Q: How does an antibody grip a surface where exposed backbone and charged side chains surround a small hydrophobic patch? That is the problem posed by this site on pyrimidine/purine nucleoside phosphorylase from Polynucleobacter necessarius.

Target: MPNGVRKSVGVVLSSTLRFDISTKEIMEVVDGTAFVSIKGAPEQECNAGQSWEVEKGGYFIIRAEQPLHYVCRFE

Starting Fv: VH: EVQLQQSGPELVKPGASVKISCKASGYNFIKRFMNWVKQSHGKSLEWIGDILPENGNTSYNQKFKARATLTVDKSSSTAYMELRSLTSEDSAVYYCVKTLSDPDKGVFMDVWGTGTTVTVSS VL: DIVMTQSPASLAVSLGQRATISCRASKSVKYQNVNKVHWYQQKPGQPPKLLIYLGSNLASGVPVRFSGSGSGTDFTLNIHPVEEEDVATYYCQHNYDSPPTFGSGTKLEIK

Co-folded model of the target and the binder:
């Protein structure tokens, strides 16, 4: 990617992952569906093209019923 | 119906390690985060960390990260917390705590274990 | 870490009266219009028990004489009418950030 933008890509197989955030993150679903609990909130369904962000110190939990692909940008 | 049965009291010397267990029943142990909480002398409560049994994913309170290790045995539905390099300040009651994970209610600690008293004595 | 400050540290209340317990967070614990605060009851010699979740929702089996209110940084647990079995220490707790943290507790006694 262009200068100044860090990205990572990942796959969540049918599983649940907790992310504790040390640097502000913007997460986007590229393919598939994520059920995301941000800071312990009720799950929100995030489909391809939808995103969420979490500030430093925050956390979120992703639950995938089917494999999904995501892109993570760091600020 | 949910029960978290913890191992019995421990009396240990400074510098030693302790490993306490929490046997879960009445819910899907594999799919729920298990938390560990320290209660010093019947008052202040401190979160140590959590673990998801499904994949071993852990998070730690930085205060405990250097000395605590969370593990599970999936076949026996048992979670473990090991605490190393004990001092008198580690004398406390330790609880395992189940996470409720509900699409409508959210995610938070709901059911507490029976508690394990650890006494560190010179 | 977010600091949860409870007051008072202890209180004595007559049977049938109201007990009011305060909890203040060092920063807002409200996310997307939801308060990330929970209340636990710990009776003597027992583990804590979930009482109120997300600021104001009663946990299963909790009597309606318990109520939670507040928003952002300031939260209140009310017990009305107070009954003998309510003798306990009450803790507020947030899960807005990691690590989750607890208040120092409020001990309720019957006078």
């Amino acid at each position: 990617m262009p200068n100044g933008v860090r990205k990572s890509v990942g796959v969540v197989l049918s599983s649940t992952l907790r992310f504790d955030i040390s640097t502000k993150e913007i997460m986007e679903v590229v393919d598939g569906t994520a059920f995301v609990s941000i800071k312990g909130a009720p799950e929100q369904e995030c489909n391809a093209g939808q995103s969420w962000e979490v500030e430093k110190g925050g956390y979120f939990i992703i639950r995938a019923e089917q494999p999904l692909h995501y892109v993570c940008r760091f600020e | 119906e949910v029960q978290l049965q913890q191992s019995g009291p421990e009396l240990v010397k400074p510098g030693a390690s302790v490993k306490i267990s929490c046997k879960a029943s009445g819910y899907n142990f594999i799919k729920r985060f298990m938390n560990w909480v320290k209660q010093s002398h019947g008052k202040s409560l401190e979160w140590i960390g959590d673990i998801l049994p499904e994949n071993g994913n852990t998070s730690y309170n930085q205060k405990f990260k250097a000395r605590a290790t969370l593990t599970v045995d999936k076949s026996s539905s048992t979670a473990y917390m090991e605490l190393r390099s004990l001092t008198s300040e580690d004398s406390a009651v330790y609880y395992c705590v189940k996470t409720l994970s509900d699409p409508d209610k959210g995610v938070f600690m709901d059911v507490w274990g029976t508690g394990t008293t650890v006494t560190v004595s010179s | 870490d977010i600091v949860m400050t409870q007051s008072p540290a202890s209180l004595a209340v007559s049977l049938g009266q109201r007990a009011t317990i305060s909890c203040r967070a060092s920063k807002s614990v409200k996310y997307q219009n939801v308060n990330k605060v929970h209340w636990y009851q710990q009776k003597p010699g027992q583990p804590p028990k979930l009482l109120i979740y997300l600021g104001s929702n009663l946990a299963s089996g909790v009597p309606v004489r318990f109520s939670g209110s507040g928003s952002g940084t300031d939260f209140t647990l009310n017990i009305h009418p107070v009954e003998e079995e309510d003798v306990a220490t009450y803790y507020c707790q947030h899960n807005y950030d990691s690590p989750p943290t607890f208040g120092s507790g409020t001990k309720l006694e019957i006078k």

A: It needs to replace the water around those polar groups with suitable partners. All structures here, and all verdicts on binding, are computed rather than measured. Numbering runs sequentially along each chain; H: and L: mark the heavy and light chains, and unprefixed residues are the target's.

Q: Does the L:D97V mutant lose affinity?

A: Yes, predicted affinity falls sharply. L:D97 in CDR-L3 forms a salt bridge with K39, despite lying near the like-charged E55. Valine cannot supply that charge, which may explain why no reliable pose emerges.

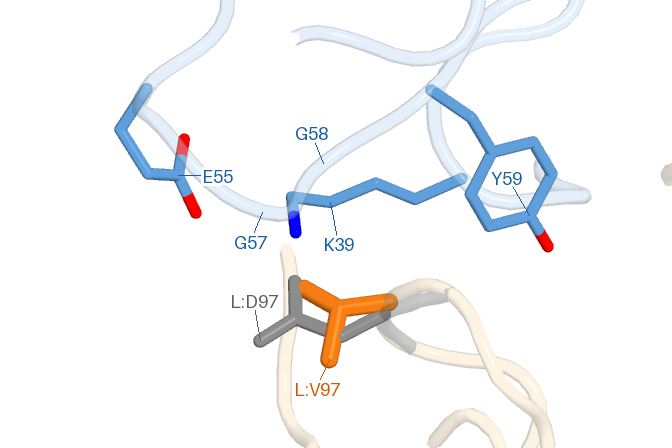
L:D97V overlaid on the earlier pose near K39 and E55, with the old side chain gray, the new one orange and target residues blue. Only one of the repeated predictions is pictured each time, with dashes for its possible hydrogen bonds; the text follows the consensus of the predictions, so the two can differ.

Q: Give me a call on L:K36Y: keep, cut, or indifferent?

A: Cut; predicted binding worsens. The CDR-L1 lysine rests against A41. Tyrosine reaches I38 and K39 too, and hydrogen-bonds to the I38 backbone, but H:N57 and L:S98 lose their bonds to R18. The ring may shift the antibody at that arginine's expense.

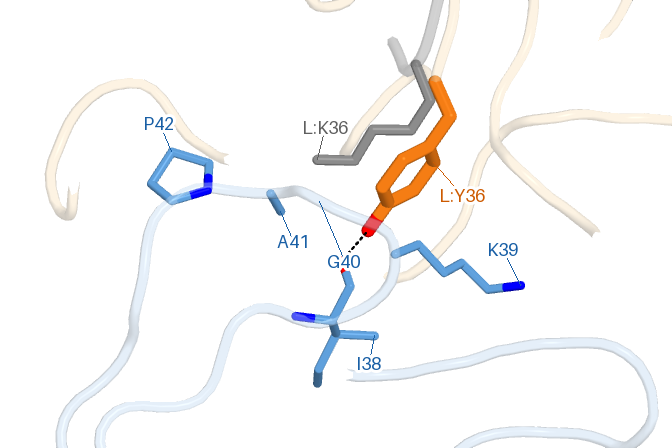
L:K36Y beside I38, K39 and A41.

Q: What consequence does H:N55I have?

A: Modelled binding weakens. The CDR-H2 asparagine hydrogen-bonds to the T16 backbone. Isoleucine's side chain cannot, a plausible reason the docking becomes uncertain.

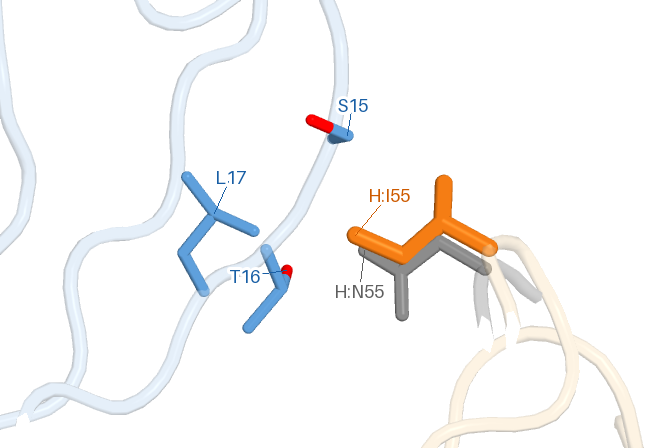
H:N55I beside S15, T16 and L17.

Q: What is the expected effect of H:P103R+L:N95Q?

A: Essentially none is expected. In CDR-H3, arginine turns a glancing contact into a salt bridge and backbone bond with E43, but approaches the positive R63. L:Q95 preserves the backbone bond with Y59, while L:Y96 loses its bond to K39. Gains and costs may cancel, and the starting design stays.

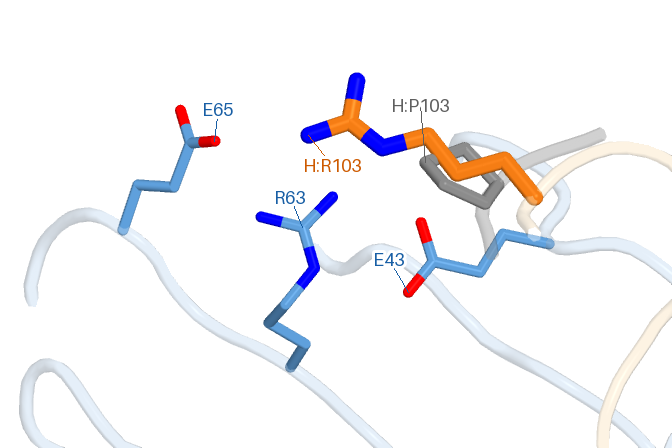
H:P103R near E43 and R63.

Q: Would H:D50R+H:S59V help or hurt?

A: Hurt badly, by prediction, leaving no dependable pose. In CDR-H2, H:D50 pairs with R18, and H:S59 hydrogen-bonds to R18 and D20. Charge reversal probably repels R18, and valine removes the hydroxyl, but their shares are inseparable.

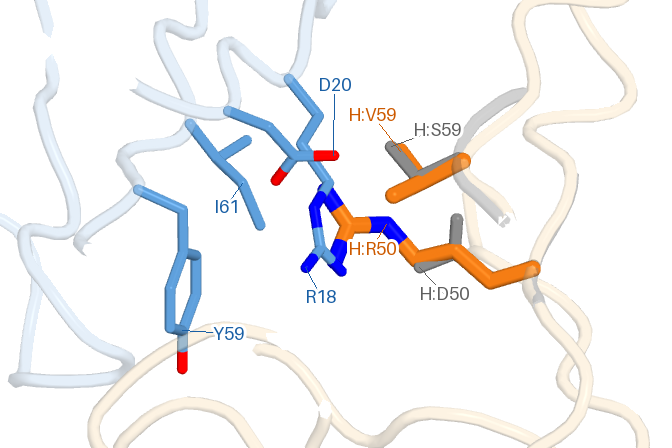
H:D50R+H:S59V overlaid on the earlier pose near R18 and D20.

Q: Is binding enhanced by H:S101Y?

A: Yes, predicted binding is enhanced. The CDR-H3 serine has no stable contact, whereas tyrosine lies against E43 and I61 and hydrogen-bonds to E43. A long ring with a polar tip seems suited to this mixed surface. This becomes the working design.

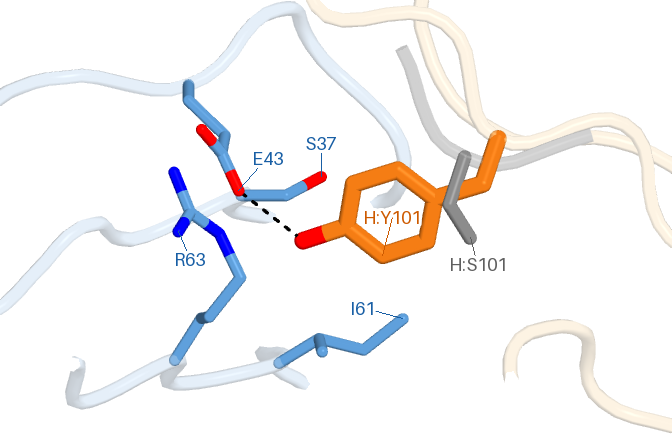
H:S101Y among E43, I61 and R63.

Q: Does H:I30T+L:D97E lose affinity?

A: Yes, the predicted loss is large, with no trustworthy pose. H:I30 in CDR-H1 has no lasting contact, so suspicion falls on L:D97. Glutamate keeps the charge but may be too long for the K39 pairing, though neither substitution is tested alone.

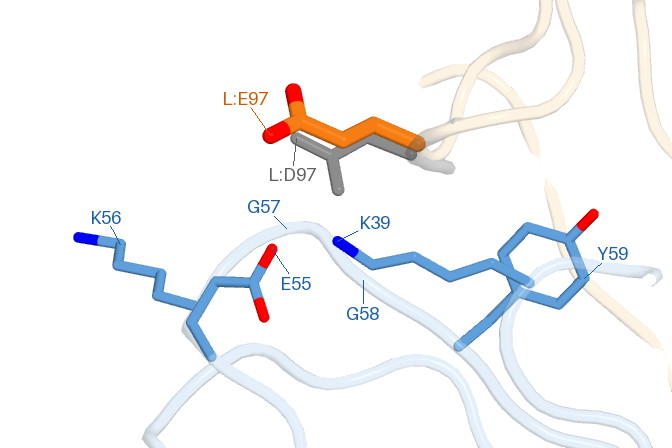
L:D97E near K39, E55 and G57.

Q: Keep or cut H:P103V+L:S98N?

A: Cut; modelled binding is far worse and the placement unresolved. In the working design, H:P103 shares a backbone bond with E43, and L:S98 in CDR-L3 bonds to R18, D20 and G57. Losing proline's rigidity or replacing the compact hydroxyl could each disturb that arrangement.

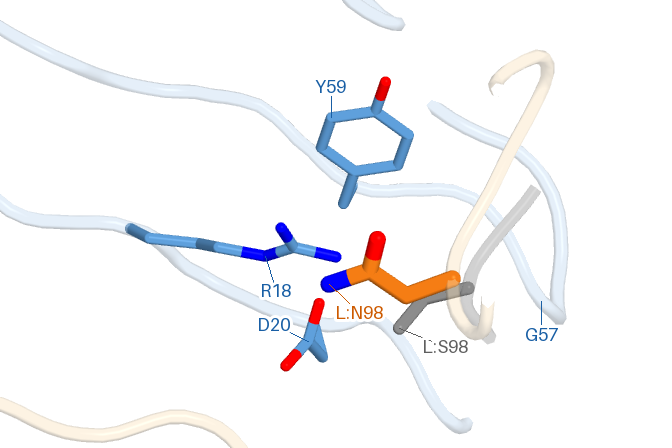
L:S98N overlaid on the earlier pose near R18, D20 and G57.

Q: What does H:N57D+H:S59V do to binding?

A: Predicted binding becomes weaker. In CDR-H2, aspartate loses asparagine's bond to the R18 backbone and only grazes L17. Valine touches D20 without serine's hydrogen bond. Both remove hydrogen-bond donors, which this strand appears to need, and L:S98 also lets go of R18.

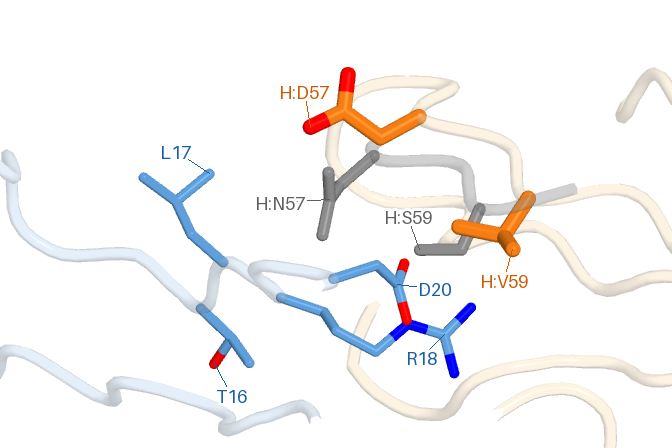
H:N57D+H:S59V along L17, R18 and D20.

Q: What should I expect from H:D50S+H:D104G?

A: Expect greatly diminished binding, with no credible pose. H:D104 in CDR-H3 only brushes P42, so removing the charge that H:D50 offers R18 is the likelier cause, although glycine could also loosen the loop.

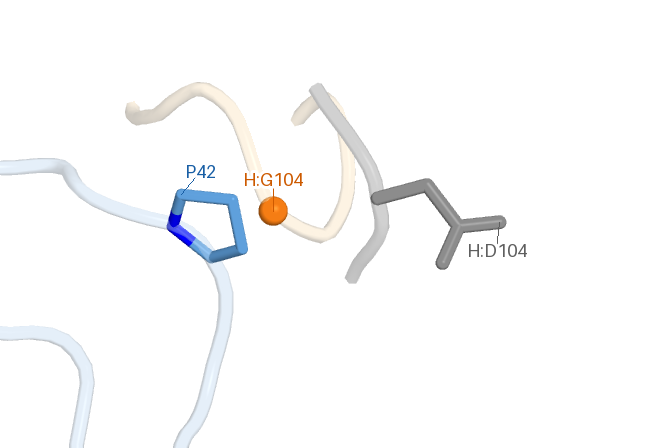
H:D104G overlaid on the earlier pose near P42.

Q: Would H:P103Y+L:Y31N help or hurt?

A: Hurt severely, the prediction says, and the complex no longer settles. L:Y31 in CDR-L1 covers I38, K39 and A41, a span asparagine probably cannot match. Replacing H:P103 may also disturb its backbone bond with E43.

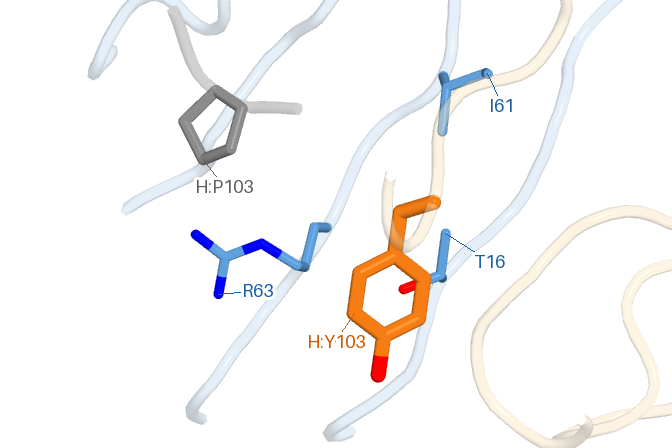
H:P103Y overlaid on the earlier pose near T16, I61 and R63.

Q: Does H:F33D+L:Y96D enhance binding?

A: No, computed binding is much diminished and the pose uncertain. H:F33 in CDR-H1 contacts T16, R18 and I61, while L:Y96 in CDR-L3 lies along K39. Aspartates might seem natural partners for the basic residues, but probably cannot replace the rings' packing.

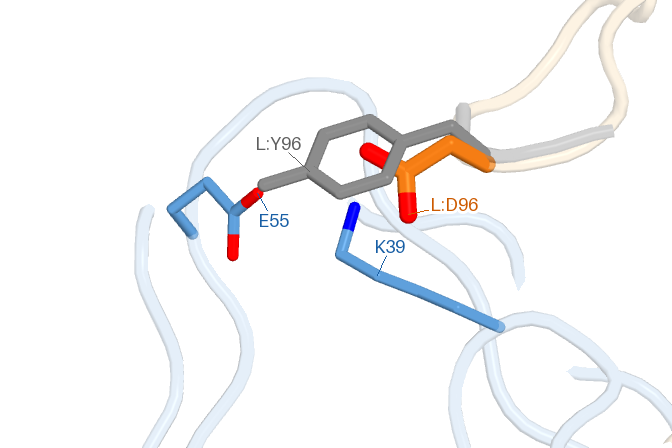
L:Y96D overlaid on the earlier pose near K39 and E55.

Q: Does H:D104E+L:K36L lose affinity?

A: No, it gains predicted affinity and becomes the working design. H:E104 still only skims P42. L:K36, by now bonded to the K39 and G40 backbone, gives way to leucine nestled against K39 and A41, and L:N95 gains bonds to K39 and Y59. Removing a positive charge near K39 may help, but neither substitution is isolated.

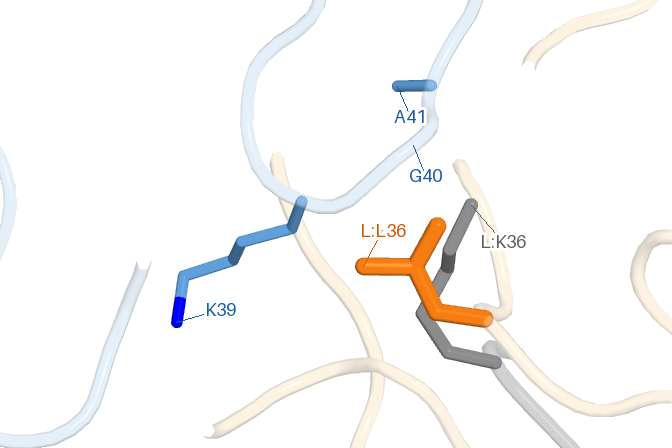
L:K36L beside K39, G40 and A41.

Q: Your call on H:D50Q+H:Y101L?

A: Cut; predicted binding worsens. Glutamine reduces the R18 salt bridge to a hydrogen bond. Leucine gives up tyrosine's contacts with E43, I61 and R63, merely grazing T16. Either could account for the decline.

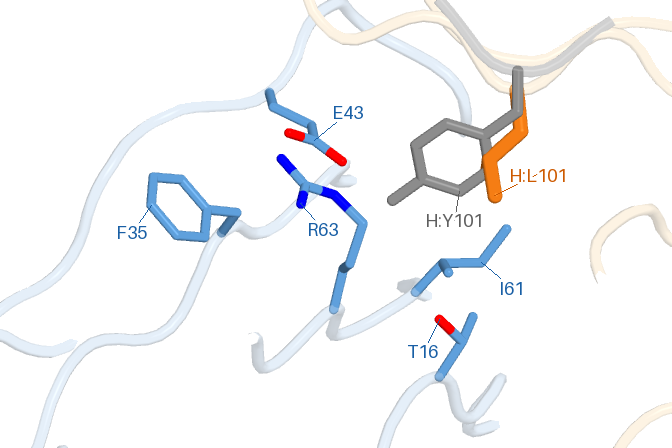
H:Y101L with T16, E43, I61 and R63.

Q: What consequence does H:Y101T have?

A: Binding is predicted to weaken. Threonine retains a hydroxyl but, like the original serine, makes no steady contact. Tyrosine's reach toward E43, I61 and R63 therefore seems important.

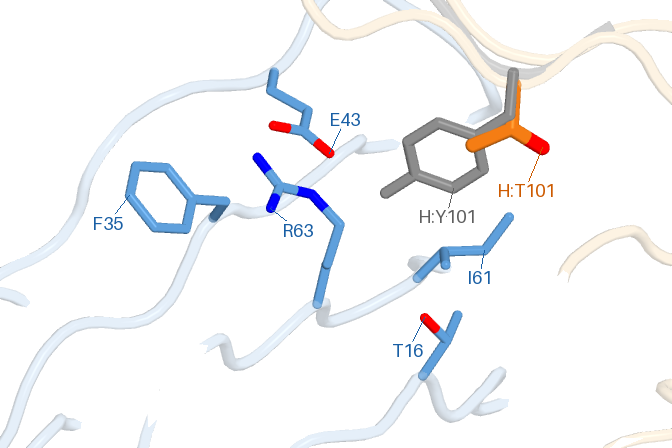
H:Y101T with E43, I61 and R63.

Q: What is the expected effect of H:F33Y+L:Y31H?

A: It is expected to diminish binding. H:Y33 gains a bond to the R18 backbone but loses T16 and I61, while L:H31 still touches I38 and K39. The new bond may not repay the lost packing, though histidine could contribute.

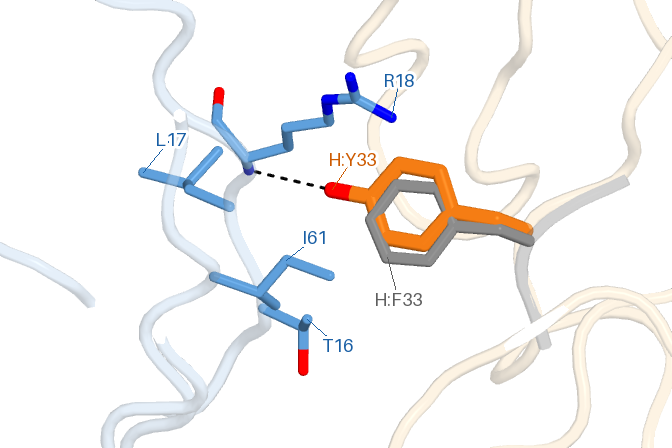
H:F33Y among T16, R18 and I61.

Q: Would L:L36G+L:S98T help or hurt?

A: Help, as modelled, so both are carried forward. Threonine keeps serine's bonds to R18, D20 and G57 and adds packing against D20. Glycine surrenders leucine's contacts with K39 and A41, and a few others disappear elsewhere. The extra methyl may help, but the contacts do not clearly explain the gain.

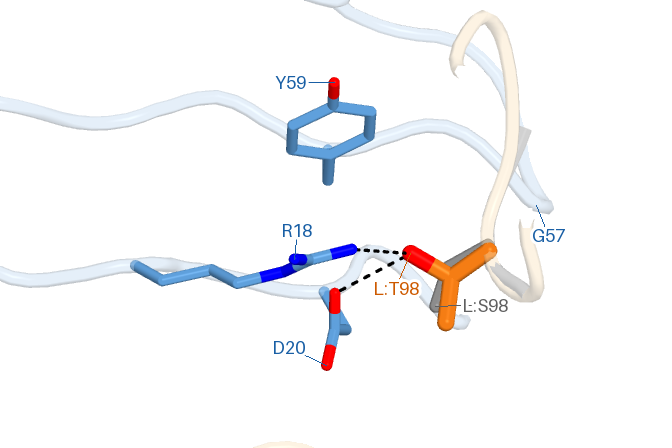
L:S98T beside R18, D20 and G57.

Q: Which design is best overall?

A: The one carrying H:S101Y+H:D104E+L:K36G+L:S98T. It is predicted to bind far better than the start, with a confidently modelled interface.

Its sequence: VH: EVQLQQSGPELVKPGASVKISCKASGYNFIKRFMNWVKQSHGKSLEWIGDILPENGNTSYNQKFKARATLTVDKSSSTAYMELRSLTSEDSAVYYCVKTLYDPEKGVFMDVWGTGTTVTVSS VL: DIVMTQSPASLAVSLGQRATISCRASKSVKYQNVNGVHWYQQKPGQPPKLLIYLGSNLASGVPVRFSGSGSGTDFTLNIHPVEEEDVATYYCQHNYDTPPTFGSGTKLEIK

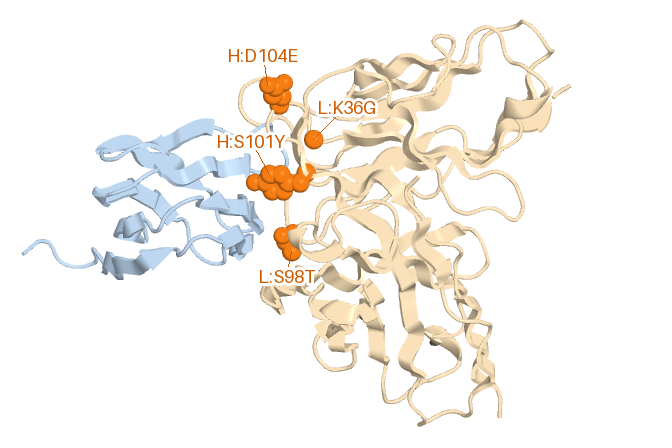
The final complex, with the target pale blue, the binder pale orange and side chains that differ from the start as orange spheres.

Q: What does this target want from a binder?

A: The predictions favor short acids at H:50 and L:97, facing R18 and K39, and a tyrosine at H:101 spanning E43, I61 and R63. They favor asparagines at H:55 and H:57 for the exposed strand backbone, and small hydroxyl side chains at H:59 and L:98 around R18 and D20. Phenylalanine at H:33 and tyrosines at L:31 and L:96 supply packing, while H:103 and H:107 pair with the target loop's backbone.

They disfavor removing those acids, replacing hydrogen-bonding side chains with hydrocarbons, shrinking the rings, or putting tyrosine at L:36, where even glycine is accommodated. Many of these preferences rest on paired substitutions and are correspondingly less certain.